Target, a TetR-family bacterial regulatory protein from Actinomycetes: MPPQSAEPVPGPAPQRPRRADAQRNYDLLVAAARDVFHDHGVDAPLDDIARRAGVGNATMYRHFPTRRELIIAVYSGEVAELWARSQSLLAEDPPGDALFDWLHDFIAHVAAKRELALSITDDPAGRRSALFDRWHHSMRTAASALLTRAQNAGAVRADLNVSELLALANGIALTTTDAAQARRLVLLLRQGTDVPPESADSVR

Starting binder, a nanobody: QVQLQESGGGLVQAGGSLRLSCAASGNILDLILMGWYRQAPGKEREFVAAIVRSGFISYADSVKGRFTISRDNAKNTVYLQMNSLKPEDTAVYYCASIFPEYWGQGTQVTVSS

Both chains are numbered sequentially, without an antibody numbering scheme. The site is a helical surface of the target, with a largely nonpolar patch at Ala80, Trp83 and Ala84 and acidic groups at Asp27 and Glu81. The nanobody's Leu33, Ile98 and Phe99 gather around target Trp83, while its CDR2 loop reaches both acids. Every structure and outcome here reflects a model's prediction, not an experiment.

Each design makes swaps in the baseline, the best nanobody so far.

## Design 1: positions 33 and 99

Swapping Leu33 to Phe in CDR1 and Phe99 to Leu in CDR3 leaves predicted binding essentially unchanged. Phe33 keeps target Trp83 and Ala84 but loses Ala80. The smaller Leu99 gives up target Ala80, Trp83, Trp135 and Ser138 for Val79. New contacts elsewhere, including a hydrogen bond from binder Asn76 to target Gln23, may offset these losses. The starting nanobody remains the baseline.

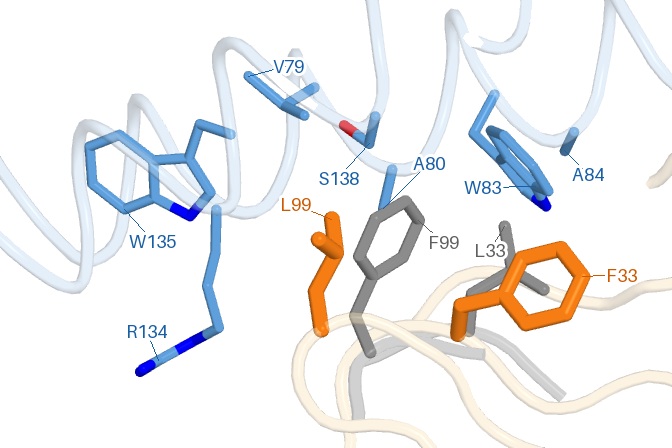
Leu33 to Phe and Phe99 to Leu near target Val79 and Trp83, with old side chains gray, new ones orange and target residues blue. Throughout, dashed lines are the polar contacts of just the one model drawn; only those that persist from model to model count as bonds in the text.

## Design 2: positions 30 and 58

With Asp30 to Ile in CDR1 and Ser58 to Ala in CDR2, the nanobody is expected to be a weaker binder. Neither residue at 30 holds a steady target contact. Ala58 rests against target Ala84 and Gln87 but lacks the hydroxyl that bonded to the Ala84 backbone. Binder Tyr37 also loses its hydrogen bond to target Gln87. The cost cannot be assigned to either swap, and the pair is dropped.

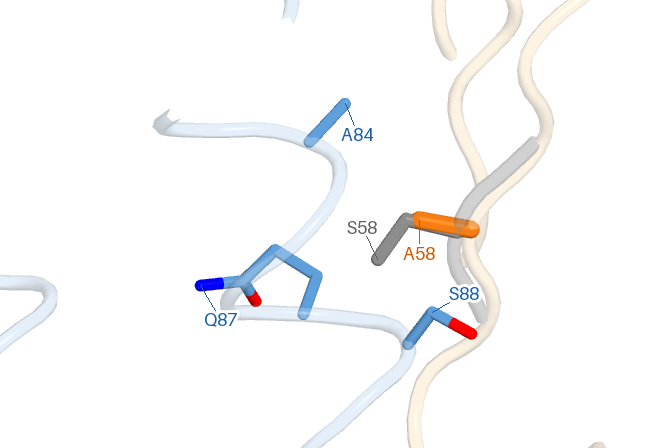
Ser58 to Ala near target Ala84 and Gln87, with the old binder laid onto the new pose.

## Design 3: positions 52 and 54

When Val52 goes to Pro and Ser54 to Gly, both in CDR2, predicted affinity falls steeply. Val52 had lain against target Ala80 and Glu81, with Ser54 hydrogen-bonded to Glu81; now the model cannot place the nanobody reliably. Proline restricts the backbone, while glycine loosens it and removes the hydroxyl, so either could unsettle the loop. Neither is kept.

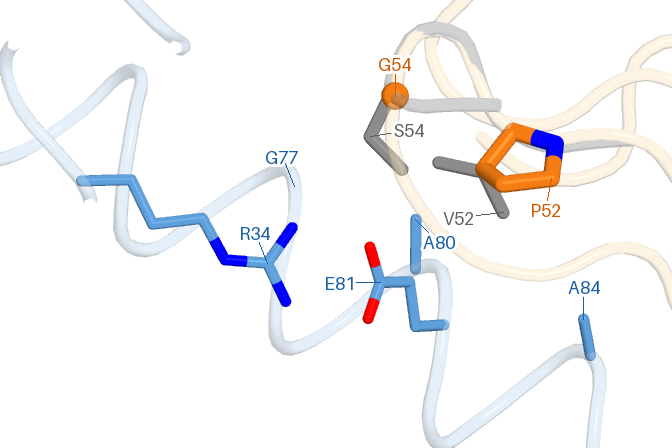
Val52 to Pro and Ser54 to Gly near target Ala80 and Glu81, laid onto the baseline pose.

## Design 4: positions 56 and 98

Phe56 to Tyr in CDR2 and Ile98 to Glu in CDR3 make the nanobody far less likely to bind, by the model. Tyr56 still meets target Glu81 and Ala84, and Glu98 still meets Trp83, so the contacts alone do not explain this. One possibility is that a carboxylate pays a high price for shedding water beside tryptophan, where isoleucine sits comfortably. The baseline stands.

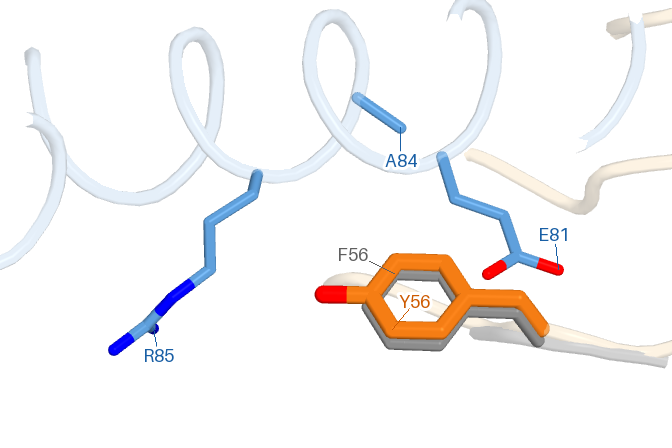
Phe56 to Tyr beside target Glu81, Ala84 and Arg85.

## Design 5: positions 33 and 52

For Leu33 to Met with Val52 to Ile, the predicted effect is strongly negative. Met33 loses target Ala80, while Ile52 keeps valine's partners. Binder Asn76 gains contacts with target Arg19 and Gln23, but binder Asn73 loses its bond to Asp27 and binder Phe56 leaves Ala84. The extra carbon at 52 may nudge CDR2 out of place, although methionine could also contribute. Both swaps are discarded.

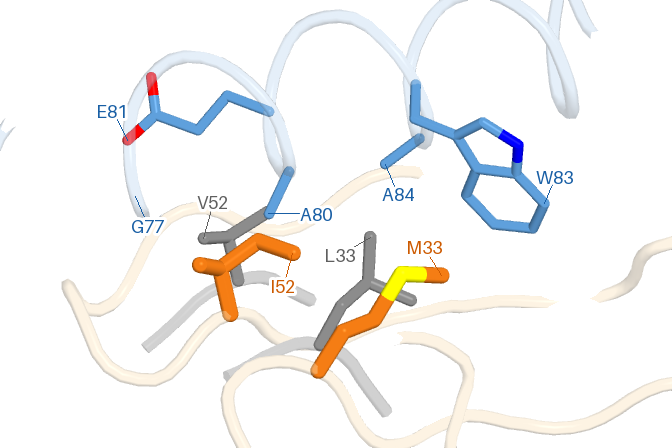
Leu33 to Met and Val52 to Ile around target Ala80, Glu81 and Trp83.

## Design 6: positions 54 and 58

Predicted binding is greatly reduced by Ser54 to Ile with Ser58 to Thr. The serines had bonded to target Glu81 and the Ala84 backbone, and no dependable pose remains. Isoleucine offers a carboxylate no hydrogen bond, and threonine's added methyl may crowd position 58. The baseline is retained.

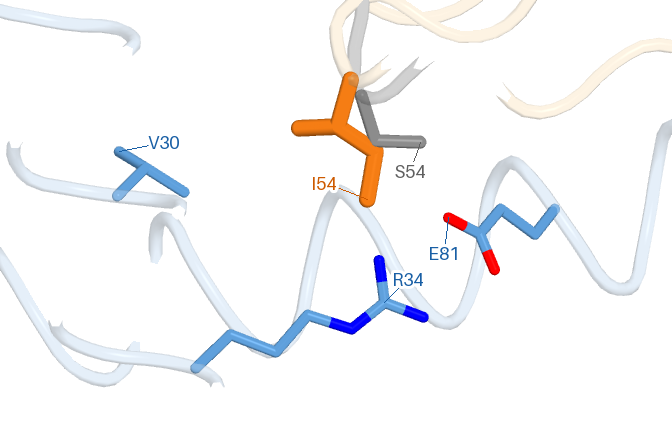
Ser54 to Ile near target Arg34 and Glu81, laid onto the baseline pose.

## Design 7: positions 59 and 99

Combining Tyr59 to Leu in CDR2 with Phe99 to Leu gives what is expected to be a much weaker binder. The backbone hydrogen bond from position 59 to target Ser88 survives. Leu99, however, only grazes target Ser138, abandoning the packing around Trp83. Since Leu99 was tolerated alongside Phe33 in design 1, either its effect depends on its neighbors or losing Tyr59 is costly. Neither swap carries forward.

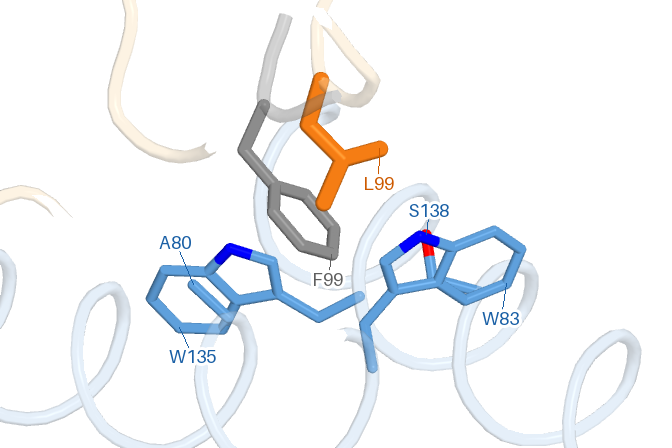
Phe99 to Leu near target Trp83, Trp135 and Ser138.

## Design 8: positions 53 and 56

With Arg53 to Tyr and Phe56 to His, both in CDR2, predicted affinity falls sharply. The resulting pose is uncertain. Arg53 had packed against target Tyr26 and formed a salt bridge with Asp27, which neutral tyrosine cannot reproduce. Histidine also alters the ring that faced target Glu81 and Ala84. The pair is set aside.

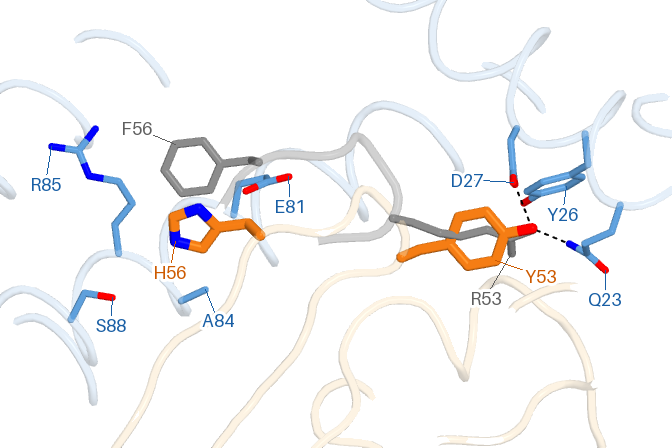
Arg53 to Tyr and Phe56 to His with target Tyr26, Asp27 and Glu81.

## Design 9: positions 53 and 54

Arg53 to Pro and Ser54 to Leu have a large negative predicted effect. The model settles on no clear placement. These side chains can supply neither the salt bridge to target Asp27 nor the hydrogen bond to Glu81, plausibly leaving both acids poorly partnered. The baseline stays.

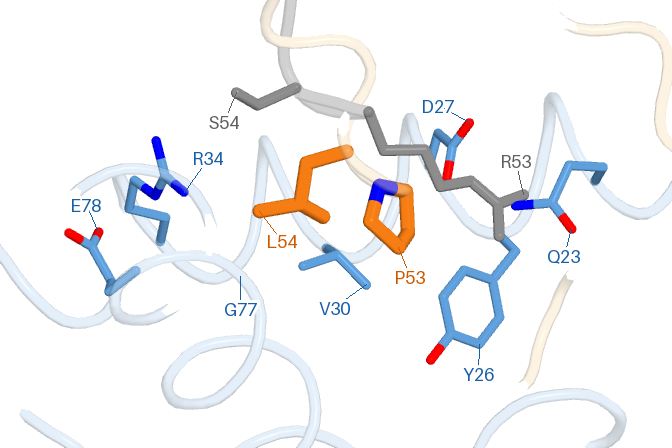
Arg53 to Pro and Ser54 to Leu near target Tyr26, Asp27 and Arg34.

## Design 10: positions 33 and 52

After Leu33 to Tyr and Val52 to Lys, the nanobody is much less likely to bind, by the model. Both original residues touched target Ala80, and their larger, more polar replacements yield no trustworthy pose. Lysine might seem suited to target Glu81, but this spot may only have room for a compact side chain. Both are dropped.

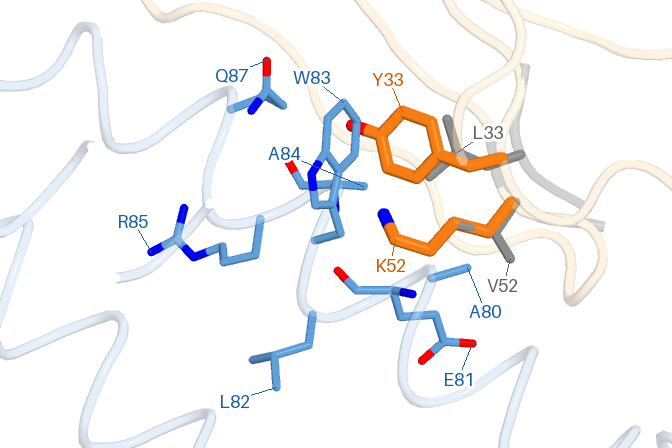
Leu33 to Tyr and Val52 to Lys near target Ala80, Glu81 and Trp83, laid onto the baseline pose.

## Design 11: positions 56 and 59

Swapping Phe56 to Ile and Tyr59 to Trp leaves predicted binding severely reduced. Without a reliable pose, the old contacts with target Glu81, Ala84 and Ser88 cannot be followed. Isoleucine brings no polar partner for Glu81, and tryptophan may disturb the strand carrying position 59. The baseline is unaltered.

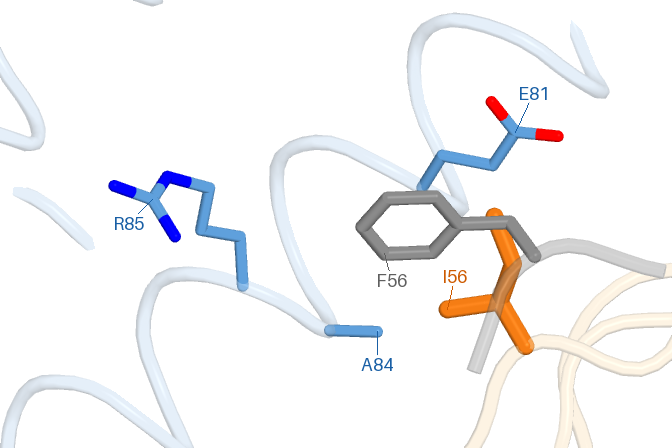
Phe56 to Ile beside target Glu81, Ala84 and Arg85.

## Design 12: positions 58 and 99

Ser58 to Arg together with Phe99 to Tyr is expected to give a far weaker binder. Its position on the target is unresolved. Arginine may be too long for serine's place against target Ala84, and tyrosine adds a hydroxyl where phenylalanine nestled by Trp83 and Trp135. Neither is adopted.

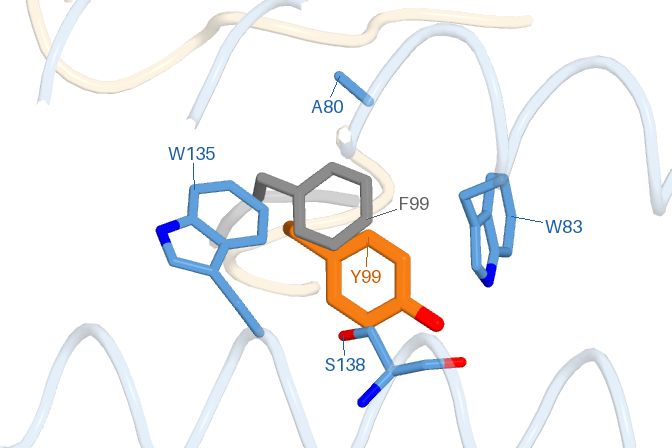
Phe99 to Tyr near target Trp83 and Trp135, laid onto the baseline pose.

## Design 13: positions 54 and 58

With Ser54 to Thr and Ser58 to Ala, predicted binding is improved. Thr54 preserves the hydrogen bond to target Glu81 and adds packing against Gly77. Ala58 gives up its backbone bond but stays against target Ala84. Threonine probably helps by adding bulk while keeping the hydroxyl that glycine, isoleucine and leucine lacked, though neither swap is tested alone. This design becomes the baseline.

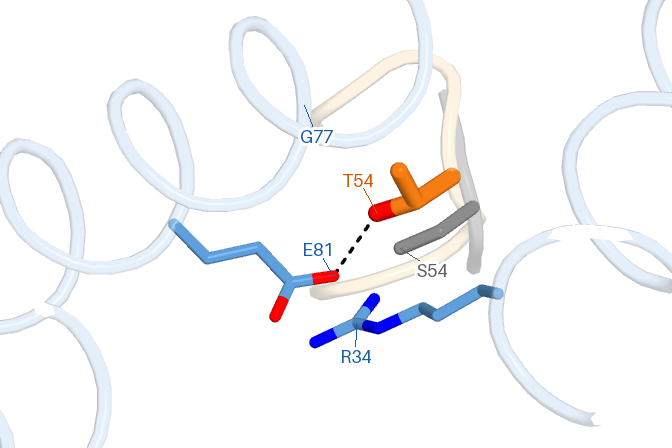
Ser54 to Thr with target Arg34, Gly77 and Glu81.

## Design 14: positions 56 and 59

Introducing Phe56 to Trp and Tyr59 to Ile makes predicted affinity fall a long way. Trp56 keeps the baseline's contacts with target Glu81, Ala84 and Arg85, and Ile59 keeps the backbone bond to Ser88. A salt bridge between binder Lys64 and target Glu92 disappears, which may explain only part of the drop. Design 13 remains the baseline.

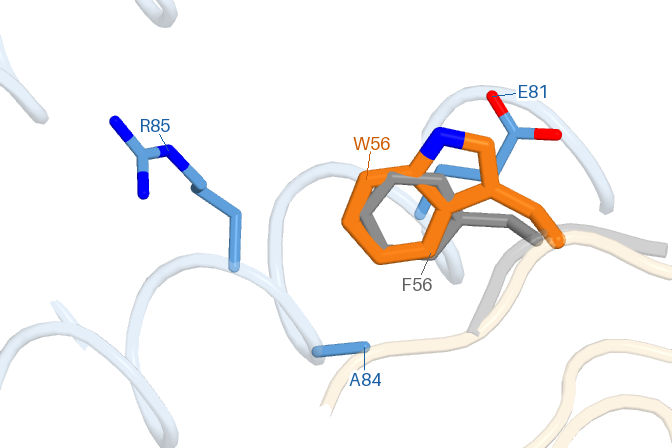
Phe56 to Trp beside target Glu81, Ala84 and Arg85.

## Design 15: positions 56 and 100

For Phe56 to Thr with Pro100 to Tyr in CDR3, the predicted effect is positive. Thr56 trades broad ring packing for a hydrogen bond and close contact with target Glu81. Tyr100 reaches target Leu131 and Arg134, where proline had no steady partner.

The pose also shifts. Binder Ile28, Leu29 and Phe47 gain target Tyr26, Ile72 and Trp83, respectively, while binder Leu33 leaves Ala84, Arg53 leaves Tyr26, and Tyr37 loses its bond to Gln87. The gain may come from either swap or from this reseating, and both swaps enter the baseline.

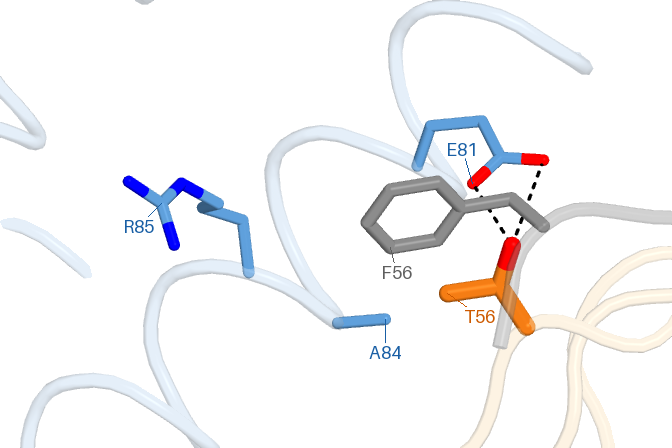
Phe56 to Thr beside target Glu81, Ala84 and Arg85.

## Design 16: positions 56 and 100

Thr56 to Ser and Tyr100 to Asn leave predicted affinity about level. Ser56 retains the hydrogen bond to target Glu81 without the packing. Asn100 merely brushes target Arg134, and binder Leu29 loses Ile72. This suggests that the hydroxyl at 56 matters more than the ring at 100. The baseline holds.

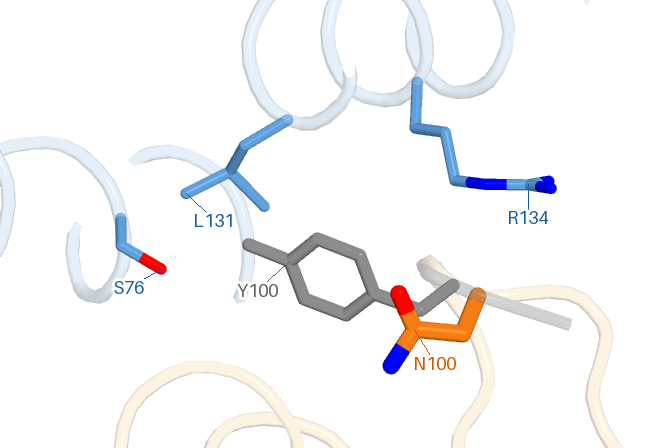
Tyr100 to Asn near target Leu131 and Arg134.

## What the target favors

Design 15 is the best overall, carrying Ser54 to Thr, Phe56 to Thr, Ser58 to Ala and Pro100 to Tyr. Its interface is confidently modelled, and it is expected to be a much stronger binder than the start.

Final sequence: QVQLQESGGGLVQAGGSLRLSCAASGNILDLILMGWYRQAPGKEREFVAAIVRTGTIAYADSVKGRFTISRDNAKNTVYLQMNSLKPEDTAVYYCASIFYEYWGQGTQVTVSS

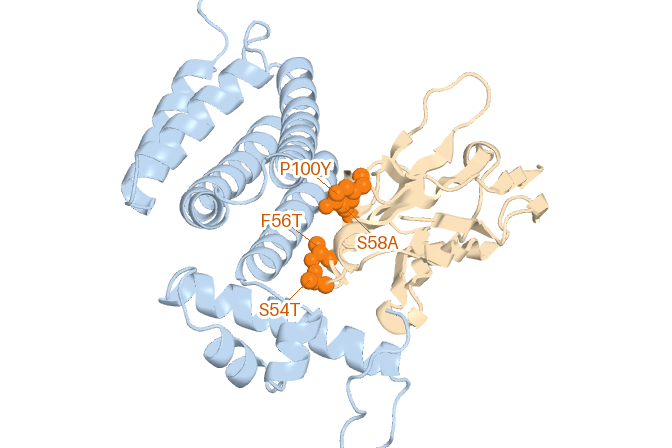
The final complex, with the target pale blue, the binder pale orange and the swapped side chains as orange spheres.

The predictions favor nonpolar side chains around target Trp83, supplied by binder Leu33, Phe47, Ile98 and Phe99, with compact Val52 over target Ala80 and small Ala58 against Ala84. For the acids, they favor binder Arg53 opposite target Asp27 and small hydroxyl-bearing residues at 54 and 56 opposite Glu81. Binder Tyr100 extends the interface, but its ring appears dispensable.

Because swaps come in pairs, the cautions are tentative. The predictions disfavor proline at binder position 52 or 53, larger residues at 52 or 58, charge at 98, and loss of Arg53 or the hydroxyl at 54. Every design replacing binder Tyr59 also fares poorly, so it is best retained even though its hydrogen bond to the target comes from the backbone.